Q: The target is a plasmid stabilization protein from Xanthomonadaceae: MRVYWPPSAHAKPLEIQAYLKEHVPAMAKAVTVALARRALELGHSPAMGRALPRYAPAEVRELLERPYRLIYRVTPTQVDILTVLHYRQLMPSDLTDLQTLSAFGLV

The starting minibinder has 67 residues: MSKRVKYYIETGADLVEYEKKHNKKLDKEQYKDHLRQYKEQATSSLPKDSDEYKEATEKFDKLIKEV

The predicted pose of the binder on its target:
């Protein structure tokens, strides 16, 4: 199954890398590579993340890559990466709000 | 080259390096598709006759072949 990153989702690892380069530079490369790799596993195992039923009827799931979460949607044809959040960030009620949250919007 | 374009090229290269080192778990065609998505994100806003577009395209096509 294809793993797709919409344009809005691509911005999140960029923001995370910029933050890490300033604050924890030794981790910046490893974290952004790990997020990409973790997402690619979903192509073979789209159900491996935990379901988030609050977004029904859309099949939305979260996959942990500490300290981040990949928030993704499973469709009949592909996995869409909706966003990347820090594990402490609160989940908004609307899917479109997920795609506009900044990685720096940590609660 | 812009900071955005550099990010996609460098992260793509790091992903290829990882795949070469740990090529046990992931489908090569999925890695290539991911790099094509990065290429689109890096180049879609660039003039197609610009040096930046040509350089980014060449670097991504090389990375995709290396997978």
């Amino acid at each position: 199954m294809r793993v797709y990153w919409p344009p809005s989702a691509h911005a999140k690892p960029l923001e995370i890398q910029a933050y890490l380069k300033e604050h924890v530079p030794a981790m910046a490369k490893a974290v952004t590579v790990a997020l990409a790799r973790r997402a690619l596993e979903l192509g073979h195992s789209p159900a491996m993340g935990r379901a988030l039923p609050r977004y029904a009827p859309a099949e939305v799931r979260e996959l942990l890559e500490r300290p981040y979460r990949l928030i993704y949607r499973v469709t009949p044809t592909q996995v869409d990466i909706l966003t990347v959040l820090h594990y402490r960030q609160l989940m908004p009620s609307d899917l479109t709000d997920l795609q506009t949250l900044s990685a720096f919007g940590l609660v | 080259m812009s900071k955005r374009v550099k990010y996609y090229i460098e992260t793509g290269a790091d992903l290829v390096e990882y795949e070469k080192k740990h090529n046990k778990k992931l489908d090569k065609e999925q890695y290539k598709d991911h790099l094509r998505q990065y290429k689109e994100q890096a180049t879609s806003s660039l003039p197609k006759d610009s040096d930046e577009y040509k350089e980014a395209t060449e670097k991504f096509d090389k990375l995709i072949k290396e997978v």

Where does it sit?

A: Binder helix 1 lies against target helical residues P13, L14, Q17, K29, V33, A36 and R37. A loop reaches target L40 and E41, and helix 2 follows the target's N-terminal stretch toward H10. All structures and outcomes here are computed predictions, not laboratory measurements.

Q: What about binder changes Y7V, Y18R and L26K? Y7 touches target P13, L14 and Q17, Y18 hydrogen-bonds to R37, and L26 meets L40 and E41.

A: Predicted binding is much weaker, with no reliable placement. Lost packing, or positive charges near target R37, may be responsible.

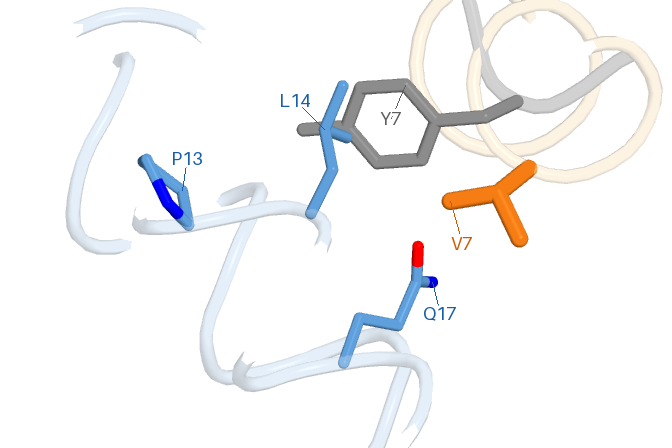
Y7V near target P13, L14 and Q17, with the old side chain gray, the new orange and the target blue. Each close-up shows one of several predicted models, with close polar atoms joined by dashes; a bond that most other predictions lack is treated as absent in the text.

Q: And Y7F, L26Y and Y8L, where Y8 rests against target L14?

A: This design is predicted to bind far worse. No dependable arrangement emerges, so contacts cannot explain why.

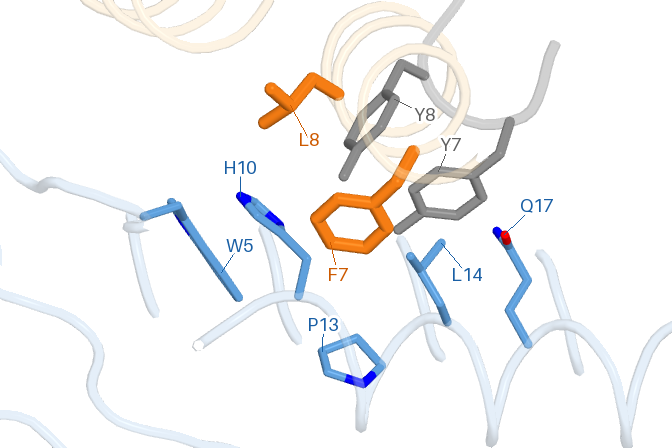
Y7F and Y8L near target P13, L14 and Q17.

Q: What of Y18E, Q30W and Q37W? In helix 2, Q30 hydrogen-bonds to the target backbone at M1, and Q37 at V3 and W5.

A: Predicted binding is far weaker, and the placement uncertain. Tryptophans may be too bulky to serve that backbone.

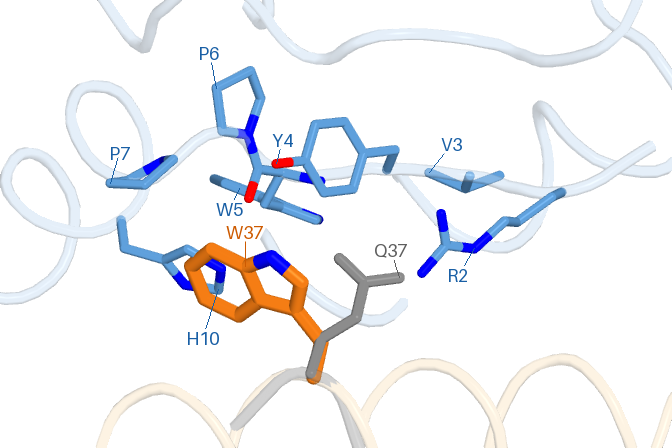
Q37W, overlaid on the parent pose, near target V3, Y4 and W5.

Q: Suppose Y7F comes with Q30A and T43I, where T43 has no lasting target contact?

A: It is predicted to bind worse. F7 adds target T32, I43 stays clear, and A30 only grazes L40. Losing the M1 hydrogen bond plausibly outweighs the added packing.

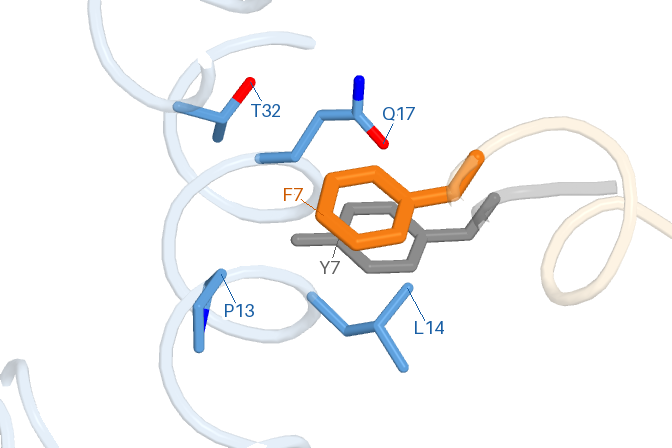
Y7F among target P13, L14, Q17 and T32.

Q: How do Y8S, Y18E and Q37E fare, replacing partners of target L14, R37 and the N-terminal backbone?

A: Much weaker binding is predicted, without a trustworthy pose. Two aromatic rings go, and glutamate cannot donate hydrogen bonds as glutamine does; either could matter.

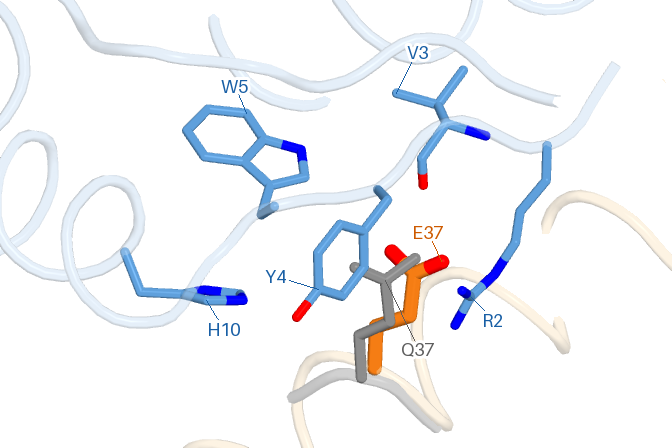
Q37E, overlaid on the parent pose, beside target V3, Y4 and W5.

Q: What about Q30L, H34F and Q41M in helix 2? H34 touches target W5 and L40, and Q41 touches P7 and H10.

A: Predicted binding is weaker. L30 meets target R2, G43 and H44, F34 adds A36, and M41 keeps the same partners. The extra nonpolar contact may not repay the lost M1 bond.

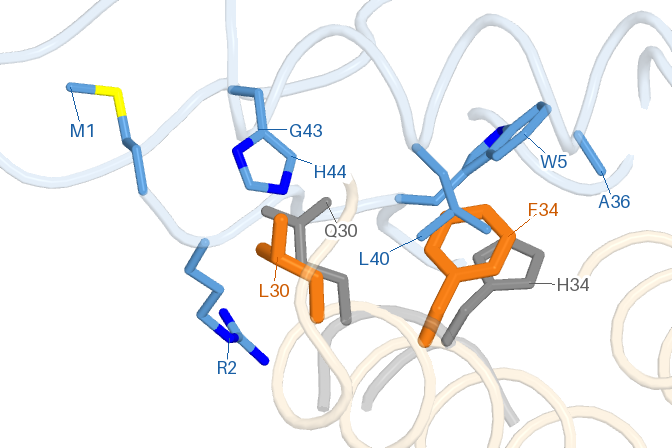
Q30L and H34F near target M1, W5, A36 and L40.

Q: And D14N, Q30F and Y31F? D14 forms a salt bridge with target K29, while Y31 leans on L40.

A: The design is predicted to bind much worse. Packing persists at all three positions, but the K29 bridge and M1 bond vanish, which suggests that polar pairing counts.

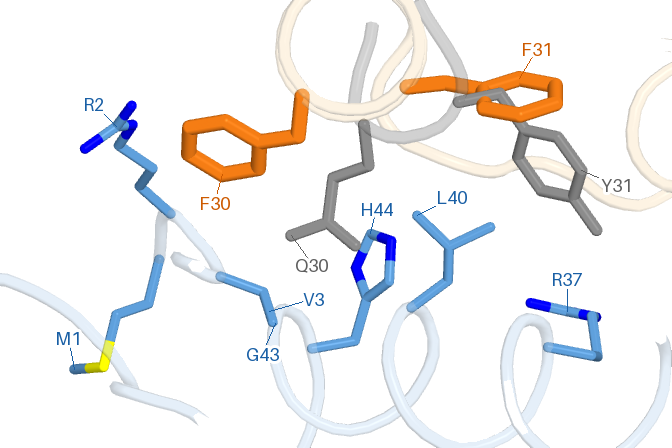
Q30F and Y31F near target M1, R2 and L40.

Q: What happens with D14E, Q37F and L15F, where L15 lies against target A36 and R37?

A: Predicted binding is far weaker, with no clear docking position. Phenylalanine cannot make binder Q37's hydrogen bonds, and might crowd position 15.

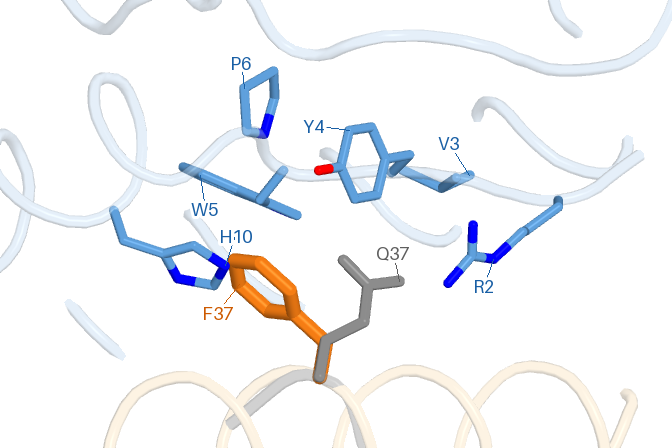
Q37F, overlaid on the parent pose, near target V3, Y4 and W5.

Q: How about Y7F, Q30N and F60L? The first two face target P13 and M1 respectively; F60, in helix 3, has no regular target partner.

A: Predicted binding is stronger, and this becomes the parent sequence. F7 adds target T32, N30 keeps the M1 bond, and L60 remains outside the interface. Gaining packing while retaining an amide may help, though no single change can be credited.

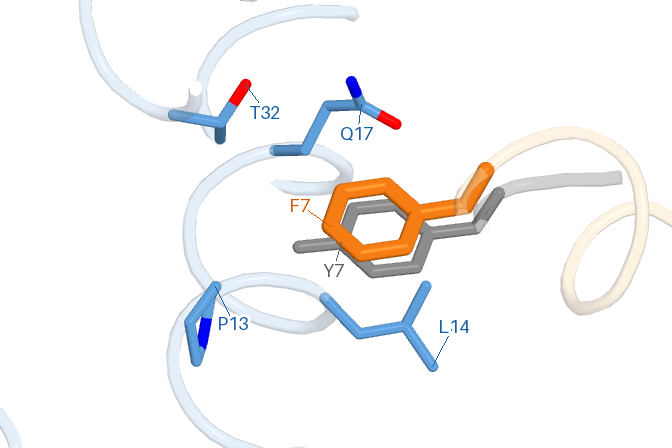
Y7F beside target P13, L14, Q17 and T32.

Q: From there, what do F7I, L26Q and Y38M do? L26 now lacks a consistent partner, and Y38 touches target H10.

A: That design is predicted to bind far worse. M38 still meets target H10 and Q26 stays free, but I7 retains only L14, and binder N30 loses its M1 bond. Isoleucine probably cannot span the patch the ring covers.

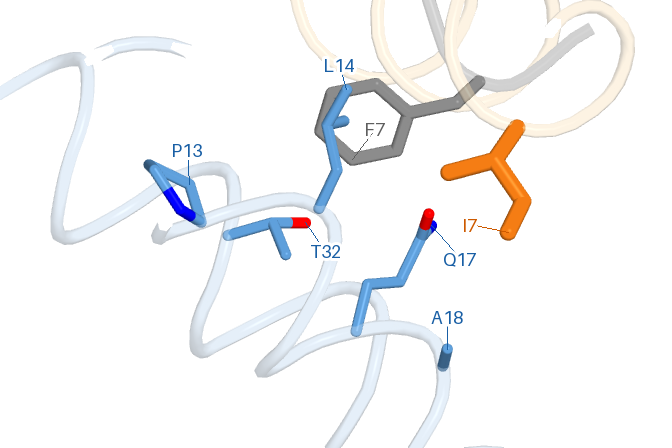
F7I near target P13, L14, Q17 and T32.

Q: And T11H, D27S and Q37S? T11 brushes target Q17, T32 and V33, and loop residue D27 touches H44.

A: Weaker binding is predicted, and the binder shifts. H11 reaches target W5 and A36, S27 loses H44, and S37 merely skims R2 and V3. Serine seems too short to maintain the backbone bonds.

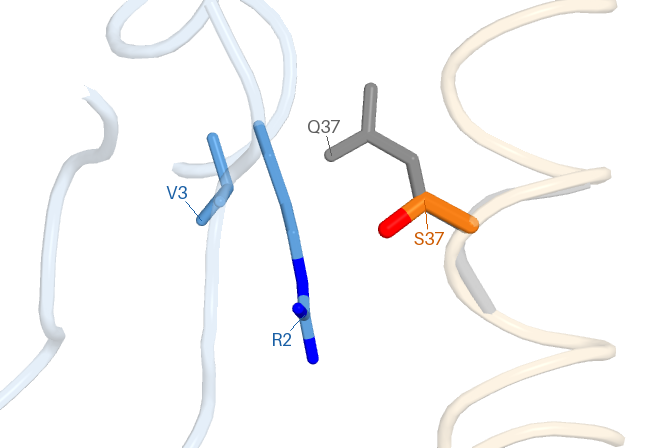
Q37S near target R2 and V3, with the old binder overlaid on the new pose.

Q: What about Y8S, D27Q and D33Y? Y8 now grazes target H10, and D33 forms a salt bridge with R2.

A: Predicted binding is much weaker, and the pose unresolved. Removing the charge opposite target R2 is one possible cause.

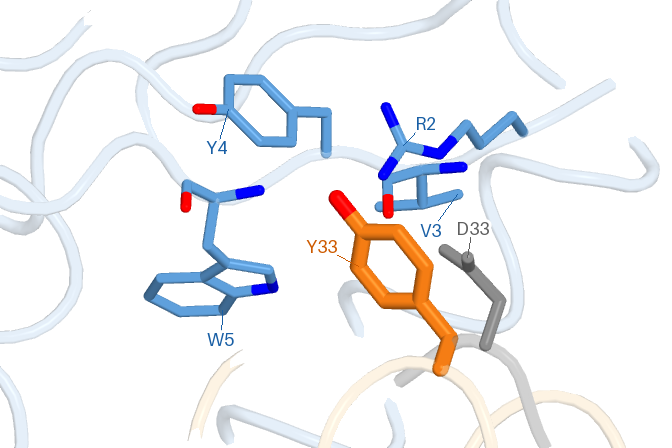
D33Y, overlaid on the parent pose, near target R2 and Y4.

Q: What of I9V, Y31V and H34L? I9 has no stable target contact, Y31 touches L40, and H34 touches W5 and L40.

A: This is predicted to bind better and becomes the parent sequence. L34 keeps target L40, which V31 only brushes. Binder L15 moves from target A36 to L40, while target R37 gains a salt bridge from binder E19 and packing from L26. Smaller side chains may let the helices settle differently.

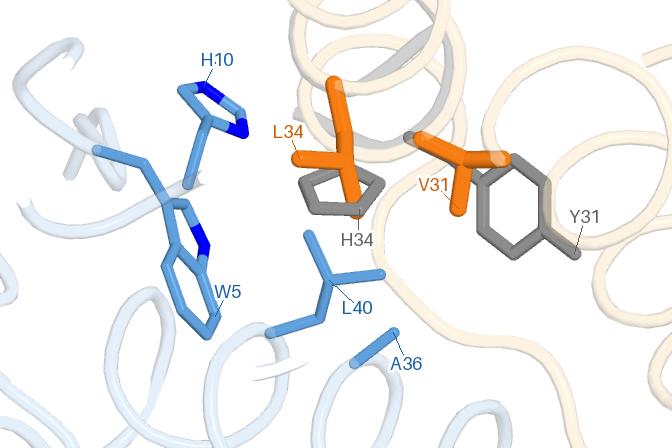
H34L and Y31V near target W5, A36 and L40.

Q: How do R4K, D33N and Q37N fare? R4 skims target L14, D33 pairs with R2, and Q37 now bonds to H10 as well as the backbone.

A: Predicted binding is far weaker. K4 still skims target L14, but N33 loses R2, and N37 keeps its W5 and H10 bonds while losing V3. Both charge and reach may matter.

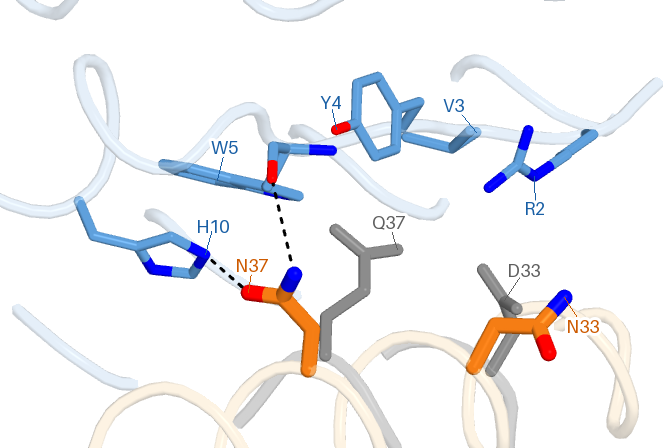
Q37N and D33N near target R2, V3, W5 and H10.

Q: And D14N, K24L and L34W? D14 now touches target V33, loop residue K24 has no steady partner, and L34 meets L40.

A: The design is predicted to bind much worse. N14 bonds to target K29, L24 meets R37, and W34 spreads across V3, W5, A36, A39 and L40. Yet binder E19 and L26 lose target R37, so the added bulk may displace more useful contacts.

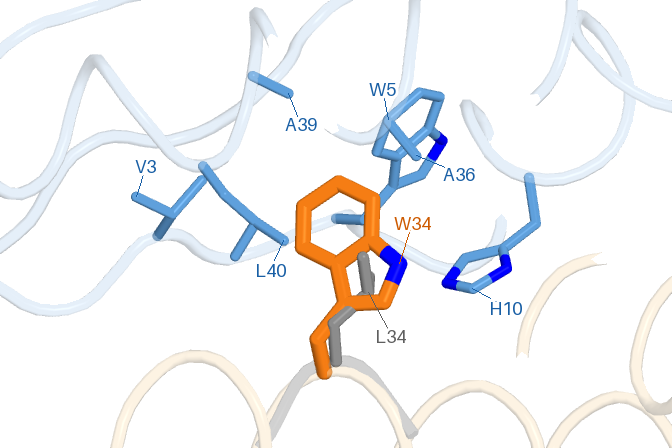
L34W among target V3, W5, A36, A39 and L40.

Q: What about Y8L, L15Y and L26Q? Y8 touches target H10, while both leucines contact R37 and L40.

A: Far weaker binding is predicted. L8 keeps target H10, Y15 trades R37 for A36, and Q26 moves to H44. The R37 salt bridge and M1 bond also go, suggesting that the leucines help seat the binder.

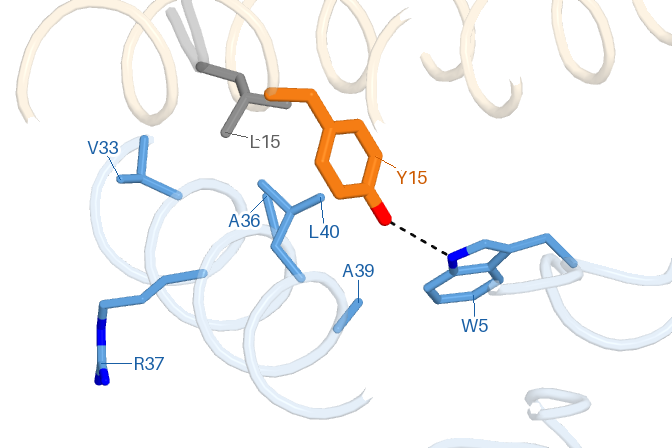
L15Y near target A36, R37 and L40.

Q: Suppose the changes are K3R, E19L and Q37Y, where K3 grazes target L14 and E19 pairs with R37?

A: It is predicted to bind far worse. R3 still grazes target L14, L19 loses R37, and Y37 rests on W5 and H10 without the hydrogen bonds. Packing seems a poor substitute for those polar links.

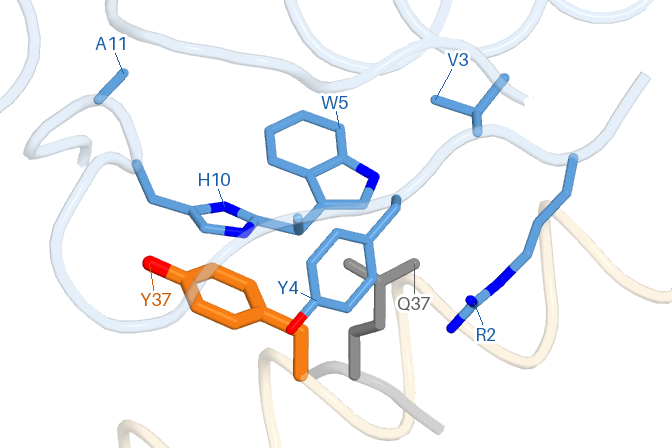
Q37Y near target V3, W5 and H10.

Q: What do T11L, K24Q and N30F do? T11 lightly touches target Q17 and T32, and N30 bonds to M1.

A: Predicted binding is much weaker. L11 meets target T32 and V33, Q24 stays free, and F30 lies against M1, G43 and H44. The likely costs include the M1 bond and binder F7's lost contact with target T32.

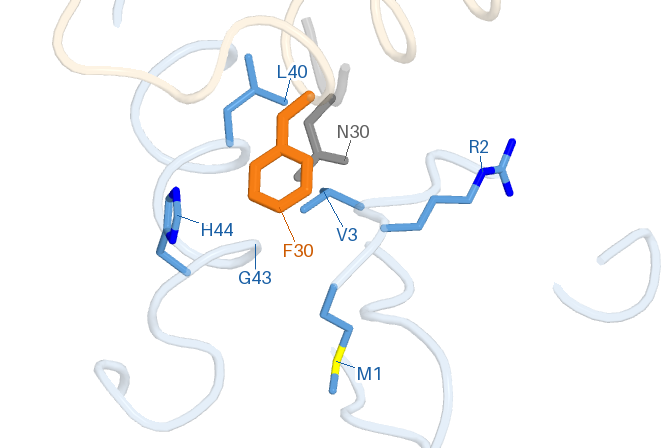
N30F near target M1, G43 and H44.

Q: And K3P, L26G and Q37E, at positions facing target L14, the R37 to E41 patch and the N-terminal backbone?

A: This design is predicted to bind much worse. P3 and G26 make no lasting contact, and E37 only rests against target H10. Lost loop packing and backbone bonds probably both contribute.

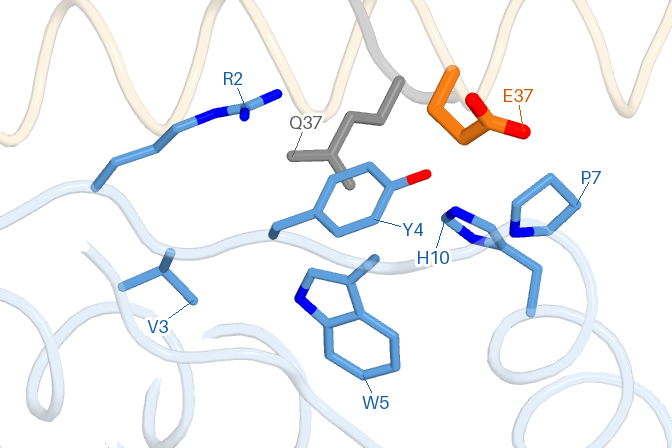
Q37E near target V3, W5 and H10.

Q: Which design comes out best overall?

A: The one carrying Y7F, I9V, Q30N, Y31V, H34L and F60L, which has a confidently modelled interface and is predicted to bind far better than the start: MSKRVKFYVETGADLVEYEKKHNKKLDKENVKDLLRQYKEQATSSLPKDSDEYKEATEKLDKLIKEV

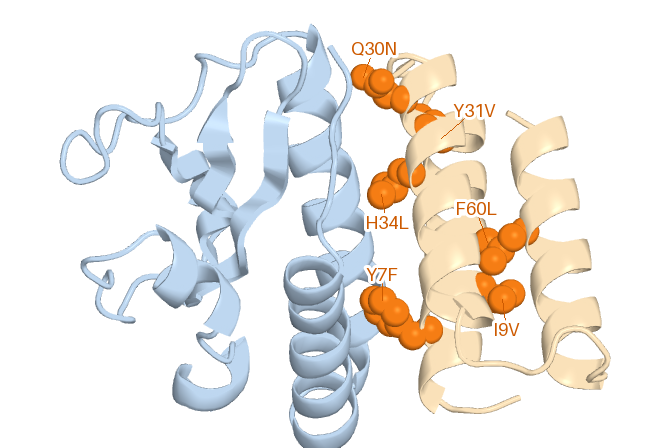
The whole final complex, with the target pale blue, the binder pale orange and side chains that differ from the start as orange spheres.

Q: So what does this target want from a binder?

A: The changes come in groups, so each preference is an inference. Along the target's N-terminal stretch, the predictions favor precise polar partners: an amide at binder position 30 for the M1 backbone, aspartate at 33 for R2, and glutamine at 37 for H10 and the V3 and W5 backbone. Binder Y38 and Q41 pack nearby on target H10.

On the target's helices, they favor binder F7 across P13, L14, Q17 and T32, leucines at 15, 26 and 34 around L40, and glutamate at 19 opposite R37. Binder D14 and Y18 cover target V33.

They disfavor replacing binder Q37, removing the acidic side chains, shrinking position 7, or making position 26 polar. Large rings at 15, 30 and 34 also accompany weaker predicted binding: added packing does not appear to make up for lost hydrogen bonds and salt bridges.